Substitutions in a minibinder against phosphoglycerate mutase

The target is 2,3-diphosphoglycerate-dependent phosphoglycerate mutase from Gammaproteobacteria.

Target sequence: MKNTTIDLIRHGEPEGGTRFRGWKNDPLSAKGWQQMRQATAGHTPWDLIITSPLVRCSAFAEELSERTGIPVVKEDRLKEIGFGQWEGRTSDELYAESPEVLNHFWRSPAENPPPGGEPMILFQSRVESAWQDIQIHHEGRHILVVAHGGVNRFIIGKVLGIPIRNLFRMEYPFAGISRIRVEEGYARLVFHCGLLG

Starting binder sequence: QFTEDEKSMMKMMLRFLKFKYPDDEDFKELFGDVDEEDFKDEEKAKKIFKKLSKYFSKNPEAFDNFKFFLFFDADESLLRRLR

Modelled complex:
């Protein structure tokens, strides 16, 4: 009987400040790098690193892999939700063009994605599919998943039965680490934003 | 002192609250005299920050709803300071 352990880490602070980023590929800031290195310092218990392909995740995952010899794979389904034409824009910029653009989104975000943006249901479907495949294909391993605040909240929400409207009761700082243990298809949260050691 | 990014997020909070909860008595009481131009004055920006902190302390569901719209890649450091 094998236990599978999955550690989820949210990427550190990206360069460029607060904006609708989605698939825009900004790198980690110097502070973001420090956050990630501090969170993982002294403990690298993983057999495999699975990372979002976005550079704010993959750059750290690849640096960790190079330094430790732990293999790394990219998983496209772990990208953050796509924001389409809003990518790289601040709310001030969008509001200055037309307040109704933001108001339309705020009215019902799940039904009113940004132009060219990813529908919430497609985001949920792909992240859930990736989560199931990780559990199936890596049974008995200890995996590090380097991804995003939205992705990690959704995965924990699936484990705990939290409806999507309540996911933001879960605070998730940059470089926060959560541990999930899976035994015989039964997953439990071991800690949220805890310490590896 | 607030960065321009922090001021922008507080403006977004006010715009969101005004749109989603226009008739909320706590909103009217705390923000009835607030103008977005007030963010140009650092002391007025500090007062608005305190009002946002008080509002979200009394209205935690509104805070969670706002965070939902910044769910992806938002810097949560200002949000943590508001608690």
């Amino acid at each position: 009987m094998k236990n599978t352990t999955i550690d989820l880490i949210r990427h550190g602070e990206p360069e460029g400040g607060t904006r609708f980023r989605g698939w825009k590929n900004d790198p980690l800031s110097a502070k973001g790098w420090q956050q990630m290195r501090q969170a993982t310092a002294g403990h690298t218990p993983w057999d495999l690193i699975i990372t979002s392909p976005l550079v704010r995740c993959s750059a750290f995952a690849e640096e960790l892999s190079e330094r430790t010899g732990i293999p790394v794979v990219k998983e496209d389904r772990l990208k953050e939700i796509g924001f389409g034409q809003w990518e790289g824009r601040t709310s001030d910029e969008l509001y200055a063009e037309s307040p109704e653009v933001l108001n339309h989104f705020w009215r019902s975000p799940a039904e009113n994605p940004p132009p060219g943006g990813e529908p919430m249901i497609l985001f949920q479907s792909r992240v859930e599919s990736a989560w199931q495949d990780i559990q199936i294909h890596h049974e008995g391993r200890h995996i590090l998943v380097v991804a995003h605040g939205g992705v990690n909240r959704f995965i924990i929400g699936k484990v705990l039965g939290i409806p999507i409207r309540n996911l933001f009761r879960m605070e998730y700082p940059f470089a926060g680490i959560s541990r999930i243990r899976v035994e015989e298809g039964y997953a439990r949260l071991v800690f949220h934003c805890g310490l590896l050691g | 002192q607030f960065t321009e990014d922090e001021k922008s997020m507080m403006k977004m909070m006010l715009r969101f609250l005004k749109f989603k909860y226009p008739d909320d008595e706590d909103f009217k009481e705390l923000f009835g005299d607030v103008d977005e131009e007030d963010f140009k004055d650092e002391e007025k920006a500090k007062k608005i920050f305190k009002k946002l902190s008080k509002y979200f302390s009394k209205n935690p569901e509104a805070f969670d709803n706002f965070k939902f719209f910044l769910f992806f890649d938002a810097d949560e450091s200002l949000l943590r300071r508001l608690r």

All structures and binding effects are computed rather than measured, and they may be mistaken.

1. F69Y, in the binder's fifth helix, is predicted to be harmless. Phe69 rests against target Phe105, Trp106 and Pro109, and tyrosine keeps the contacts with Trp106 and Pro109. Its hydroxyl finds no hydrogen-bond partner on this largely nonpolar patch. The starting design remains the current lead.

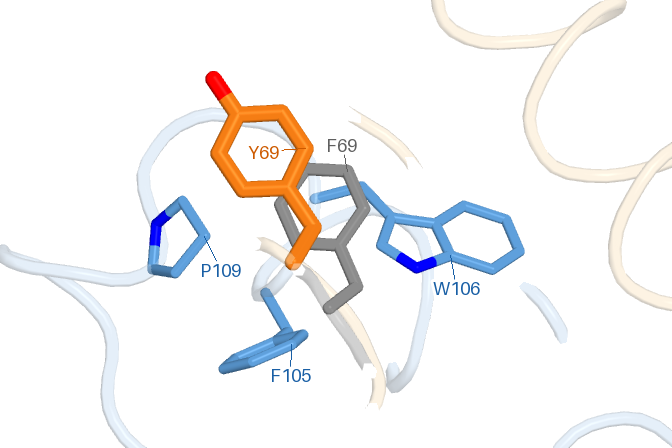
F69Y beside target Phe105, Trp106 and Pro109, with the old side chain gray, the new one orange and target residues blue. Each close-up shows one of several predicted models, with close polar atoms joined by dashes; the text counts only contacts that most of the models share.

2. With D5L, in the first helix, predicted affinity falls. Asp5 lies against target Gly17 and Thr18 and hydrogen-bonds to the Thr18 backbone. Leucine cannot form that bond and only grazes Thr18, which probably explains the decline. The substitution is discarded.

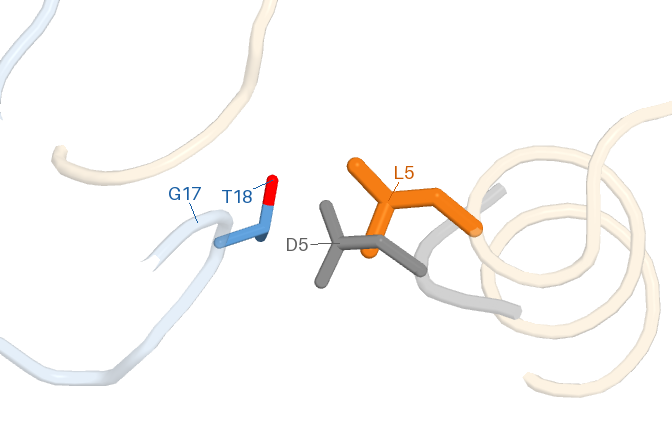
D5L with target Gly17 and Thr18.

3. K67L and F72P together are expected to give a weaker binder. Leu67 still touches target Phe168 but lacks the lysine's hydrogen bond to its backbone. In the loop after the fifth helix, Phe72 sits among target Glu80, Ile81, Phe83, Phe123 and Gly150. Proline keeps only Glu80 and adds a backbone hydrogen bond to target Arg10. Vacating this mostly hydrophobic pocket is a plausible cost, although the round cannot separate the substitutions. Neither is kept.

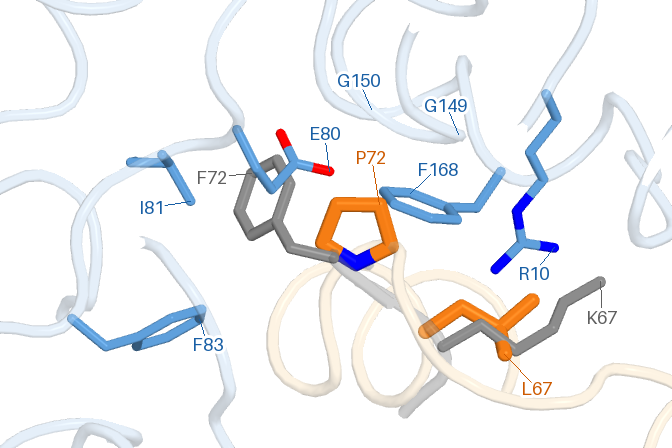
F72P and K67L with target Arg10, Glu80, Ile81, Phe83, Gly149, Gly150 and Phe168.

4. R83K, at the binder's C-terminus, leaves predicted affinity about the same. Arg83 forms a salt bridge with target Glu171, whereas lysine makes no lasting contact. This terminal bridge appears to contribute little, and Arg83 stays.

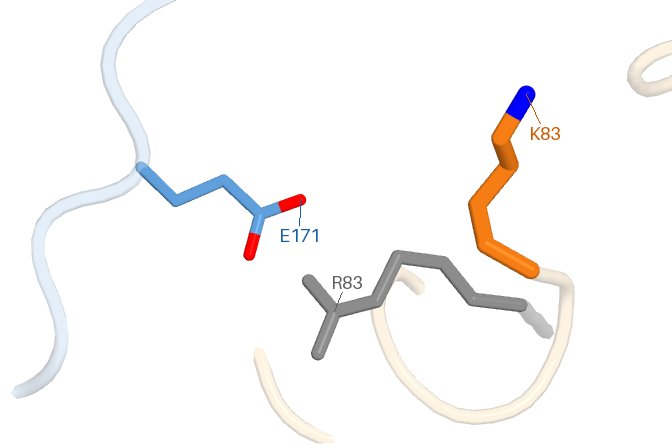
R83K with target Glu171.

5. F71Y, in the loop after the fifth helix, is level with the current lead by the score. Phe71 contacts target Gly150, Arg153 and Phe168. Tyrosine instead meets target Phe83 and Phe105, while binder Phe72 picks up Phe168. The ring changes partners without evident benefit, and the substitution is not adopted.

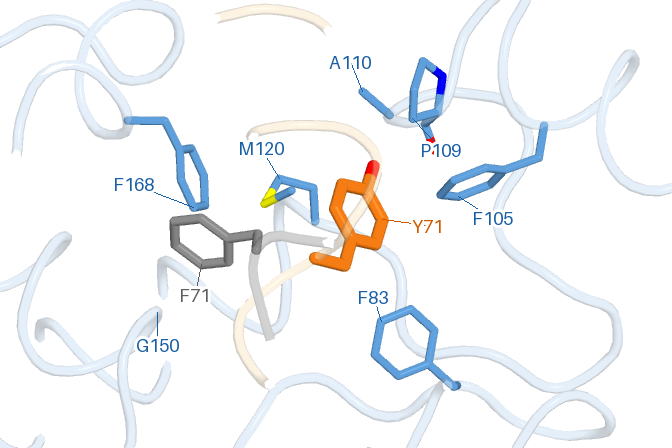
F71Y with target Phe83, Phe105, Pro109, Ala110, Met120, Gly150 and Phe168.

6. L70N, in the fifth helix, is predicted to be helpful. Neither leucine nor asparagine touches the target consistently in this comparison, and binder Phe71 loses its contact with target Gly150. The contacts therefore do not explain the gain. The Asn70 design becomes the current lead.

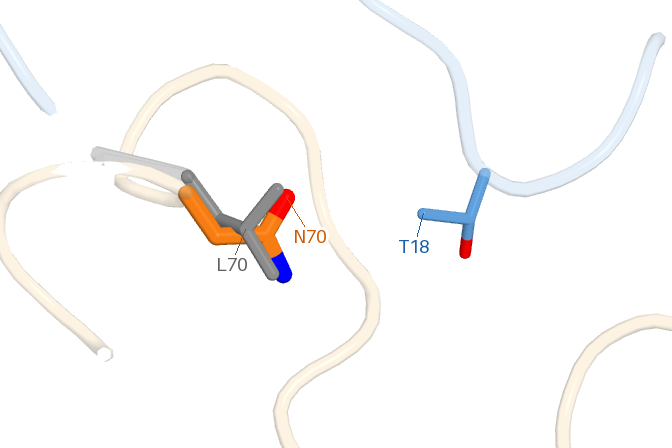
L70N with target Thr18.

7. S8Y, in the first helix, is inferior by the score. Ser8 hydrogen-bonds to target Asp92. Tyrosine gives up that bond, spreads over target Thr18, Thr90, Ser91 and Asp92, and hydrogen-bonds to Ser91. Despite this broader contact, a small hydroxyl-bearing side chain seems better suited to the polar site. Ser8 is retained.

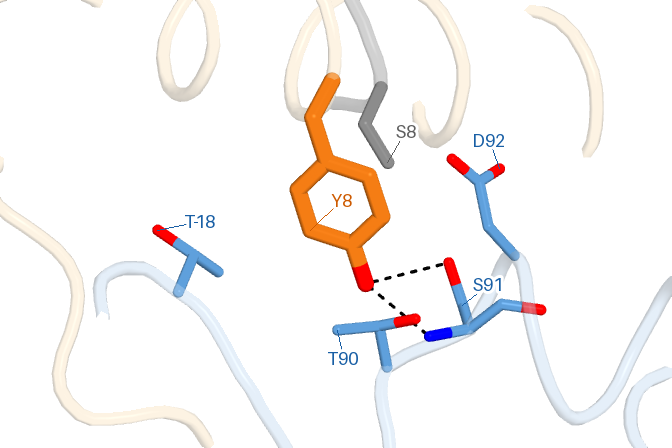
S8Y with target Thr18, Thr90, Ser91 and Asp92.

8. Predicted affinity is essentially unchanged by M9Q, also in the first helix. Methionine only brushes target Thr18, while glutamine rests against it and forms a hydrogen bond. The bond may merely replace one that the amide would make with water. Met9 stays.

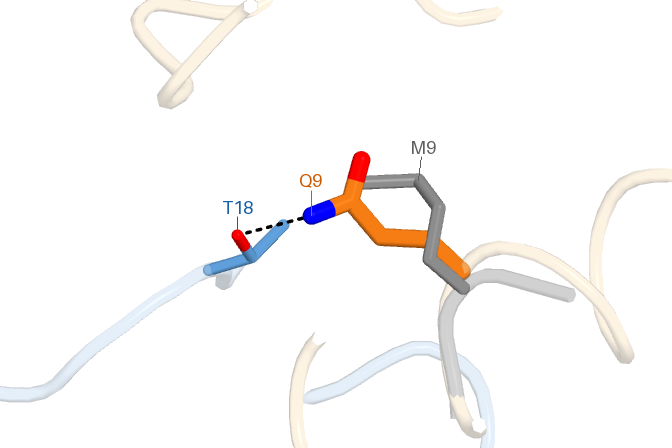
M9Q with target Thr18.

9. With F69A, predicted affinity rises. The phenylalanine lies against target Trp106 and Pro109, whereas alanine makes only glancing contact with these and Phe105. Since tyrosine offered no advantage either, a large ring seems unnecessary here, and removing it may let the helix settle more comfortably. Ala69 joins Asn70 in the current lead.

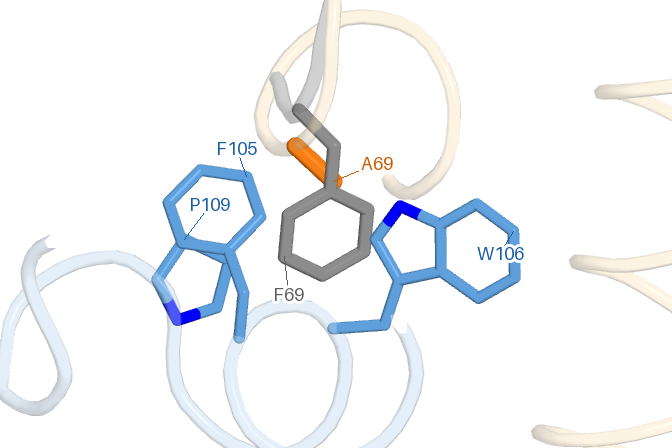
F69A with target Phe105, Trp106 and Pro109.

10. M12R, in the first helix, is expected to make a much weaker binder. Both side chains contact target Ser91 and Trp106, and arginine adds a hydrogen bond to Ser91. However, binder Asn70, which in the current lead hydrogen-bonds to Trp106, loses that bond. Placing a bulky charged group in a snug site beside the tryptophan is probably costly. Met12 is retained.

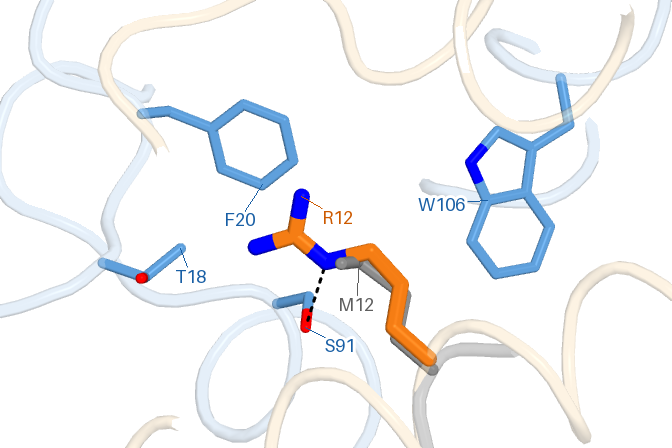
M12R with target Thr18, Phe20, Ser91 and Trp106.

11. F71G is superior by the score. By now Phe71 only skims target Arg153 and Phe168, as does glycine. Binder Ala69 gains contact with target Pro109, binder Phe72 with target Phe123, and binder Asp73 bonds to the backbone of target Arg21. Binder Asp73 and Glu76 also lose polar contacts, including those to target His11 and Arg10, respectively. Replacing an underused ring with flexible glycine may help its neighbors seat. Gly71 is carried forward.

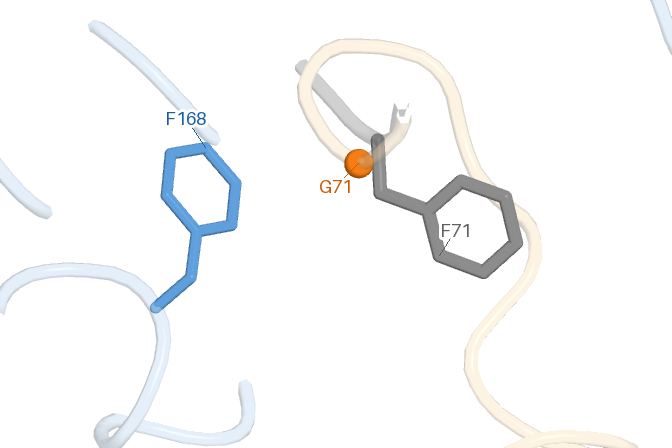
F71G with target Phe168.

12. K67L, this time alone, is predicted to be harmless. Leucine again keeps contact with target Phe168 and loses the hydrogen bond to its backbone, so that bond appears dispensable. This points to F72P as the likelier liability in round 3, although the current lead has changed since then. Lys67 stays.

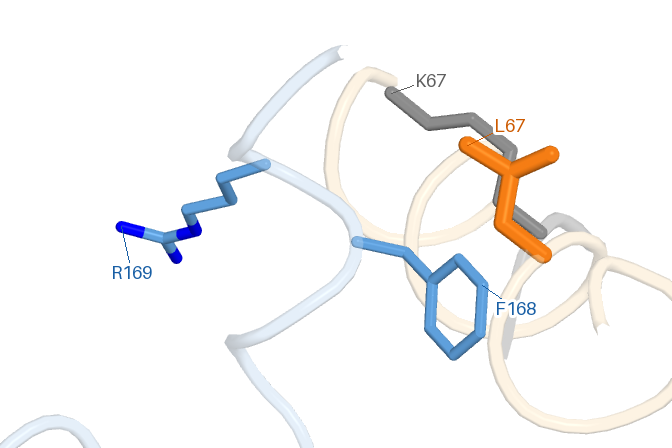
K67L with target Phe168 and Arg169.

13. D5N makes no appreciable difference to predicted affinity. Like aspartate, asparagine touches target Gly17 and hydrogen-bonds to the Thr18 backbone. Taken with the leucine result, this suggests that the position needs a hydrogen-bonding group but no charge. Asp5 is kept.

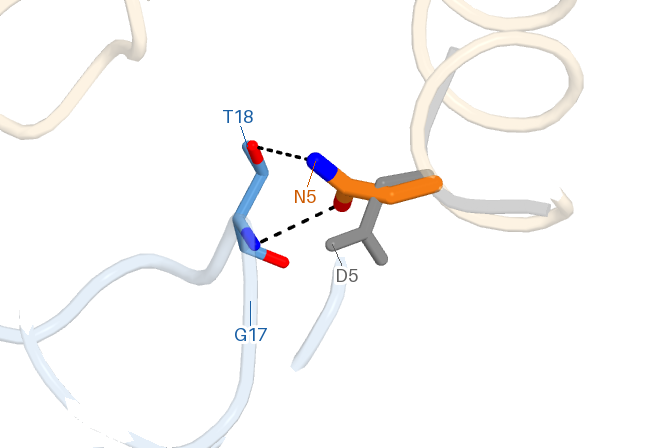
D5N with target Gly17 and Thr18.

14. Predicted affinity is higher with F72W and A74M, both in the loop after the fifth helix. Tryptophan meets the same target residues as phenylalanine does in the current lead: Ile81, Phe83, Met120, Phe123, Gly150 and Phe168. Met74 preserves the alanine's backbone hydrogen bond to target Arg10. Binder Asp73 also no longer lies near the like-charged target Glu80. The larger ring may fill the pocket better, but neither substitution can be credited alone. Both enter the current lead.

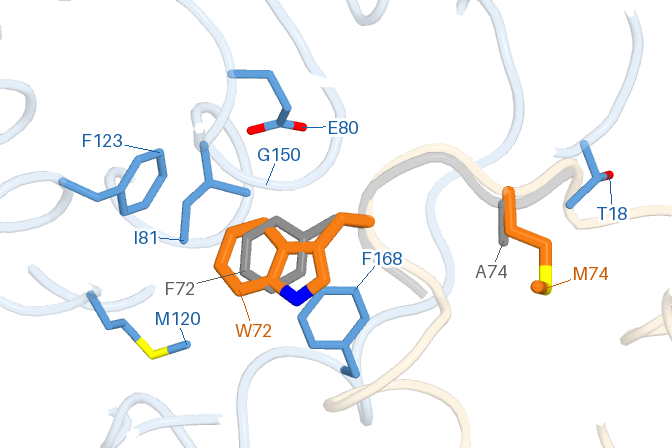
F72W and A74M with target Thr18, Glu80, Ile81, Met120, Phe123, Gly150 and Phe168.

15. R15K, in the first helix, is predicted to be harmful. Lysine keeps the salt bridge to target Asp92 and the contacts with Tyr95 and Trp106, so the local partners do not explain the decline. Arginine's flat guanidinium group may suit the aromatic rings better, and binder Asp73 also returns to the vicinity of target Glu80. Arg15 is retained.

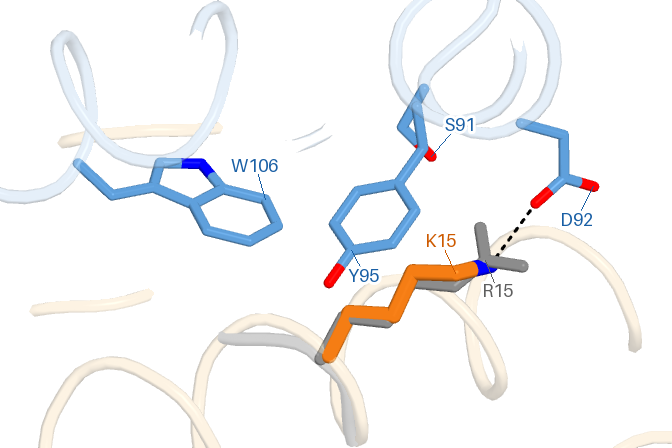
R15K with target Ser91, Asp92, Tyr95 and Trp106.

The best design comes from round 14. It carries F69A, L70N, F71G, F72W and A74M, has a confidently modelled interface, and is expected to be a much stronger binder than the starting design.

Final binder sequence: QFTEDEKSMMKMMLRFLKFKYPDDEDFKELFGDVDEEDFKDEEKAKKIFKKLSKYFSKNPEAFDNFKFANGWDMDESLLRRLR

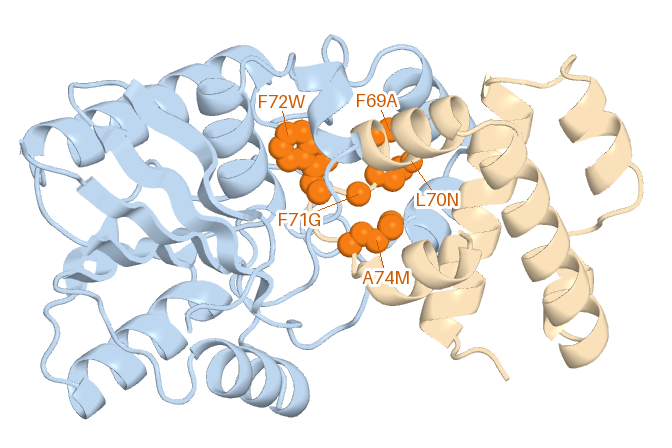
The final complex, with the target pale blue, the binder pale orange and side chains that differ from the start shown as orange spheres.

The predictions favor a binder that covers two hydrophobic regions of this target. Around target Trp106, the first helix supplies Met12, Phe16 and Phe19, with arginine preferred to lysine at position 15, beside target Asp92. In the second region, a large aromatic residue at binder position 72 occupies the pocket lined by target Ile81, Phe83, Met120, Phe123 and Phe168, while binder Phe68 covers target Pro109 and Ile164. Phe16, Phe19 and Phe68 are never varied, so their importance is inferred from contacts alone.

Between these anchors, the predictions favor small or polar residues: Ala69, Asn70 and Gly71. At the edge, they favor short hydrogen-bonding side chains at binder positions 5 and 8, facing target Thr18 and Asp92. The changes to avoid are leucine at 5, tyrosine at 8, arginine at 12 and probably proline at 72. An added contact or hydrogen bond does not by itself raise predicted affinity.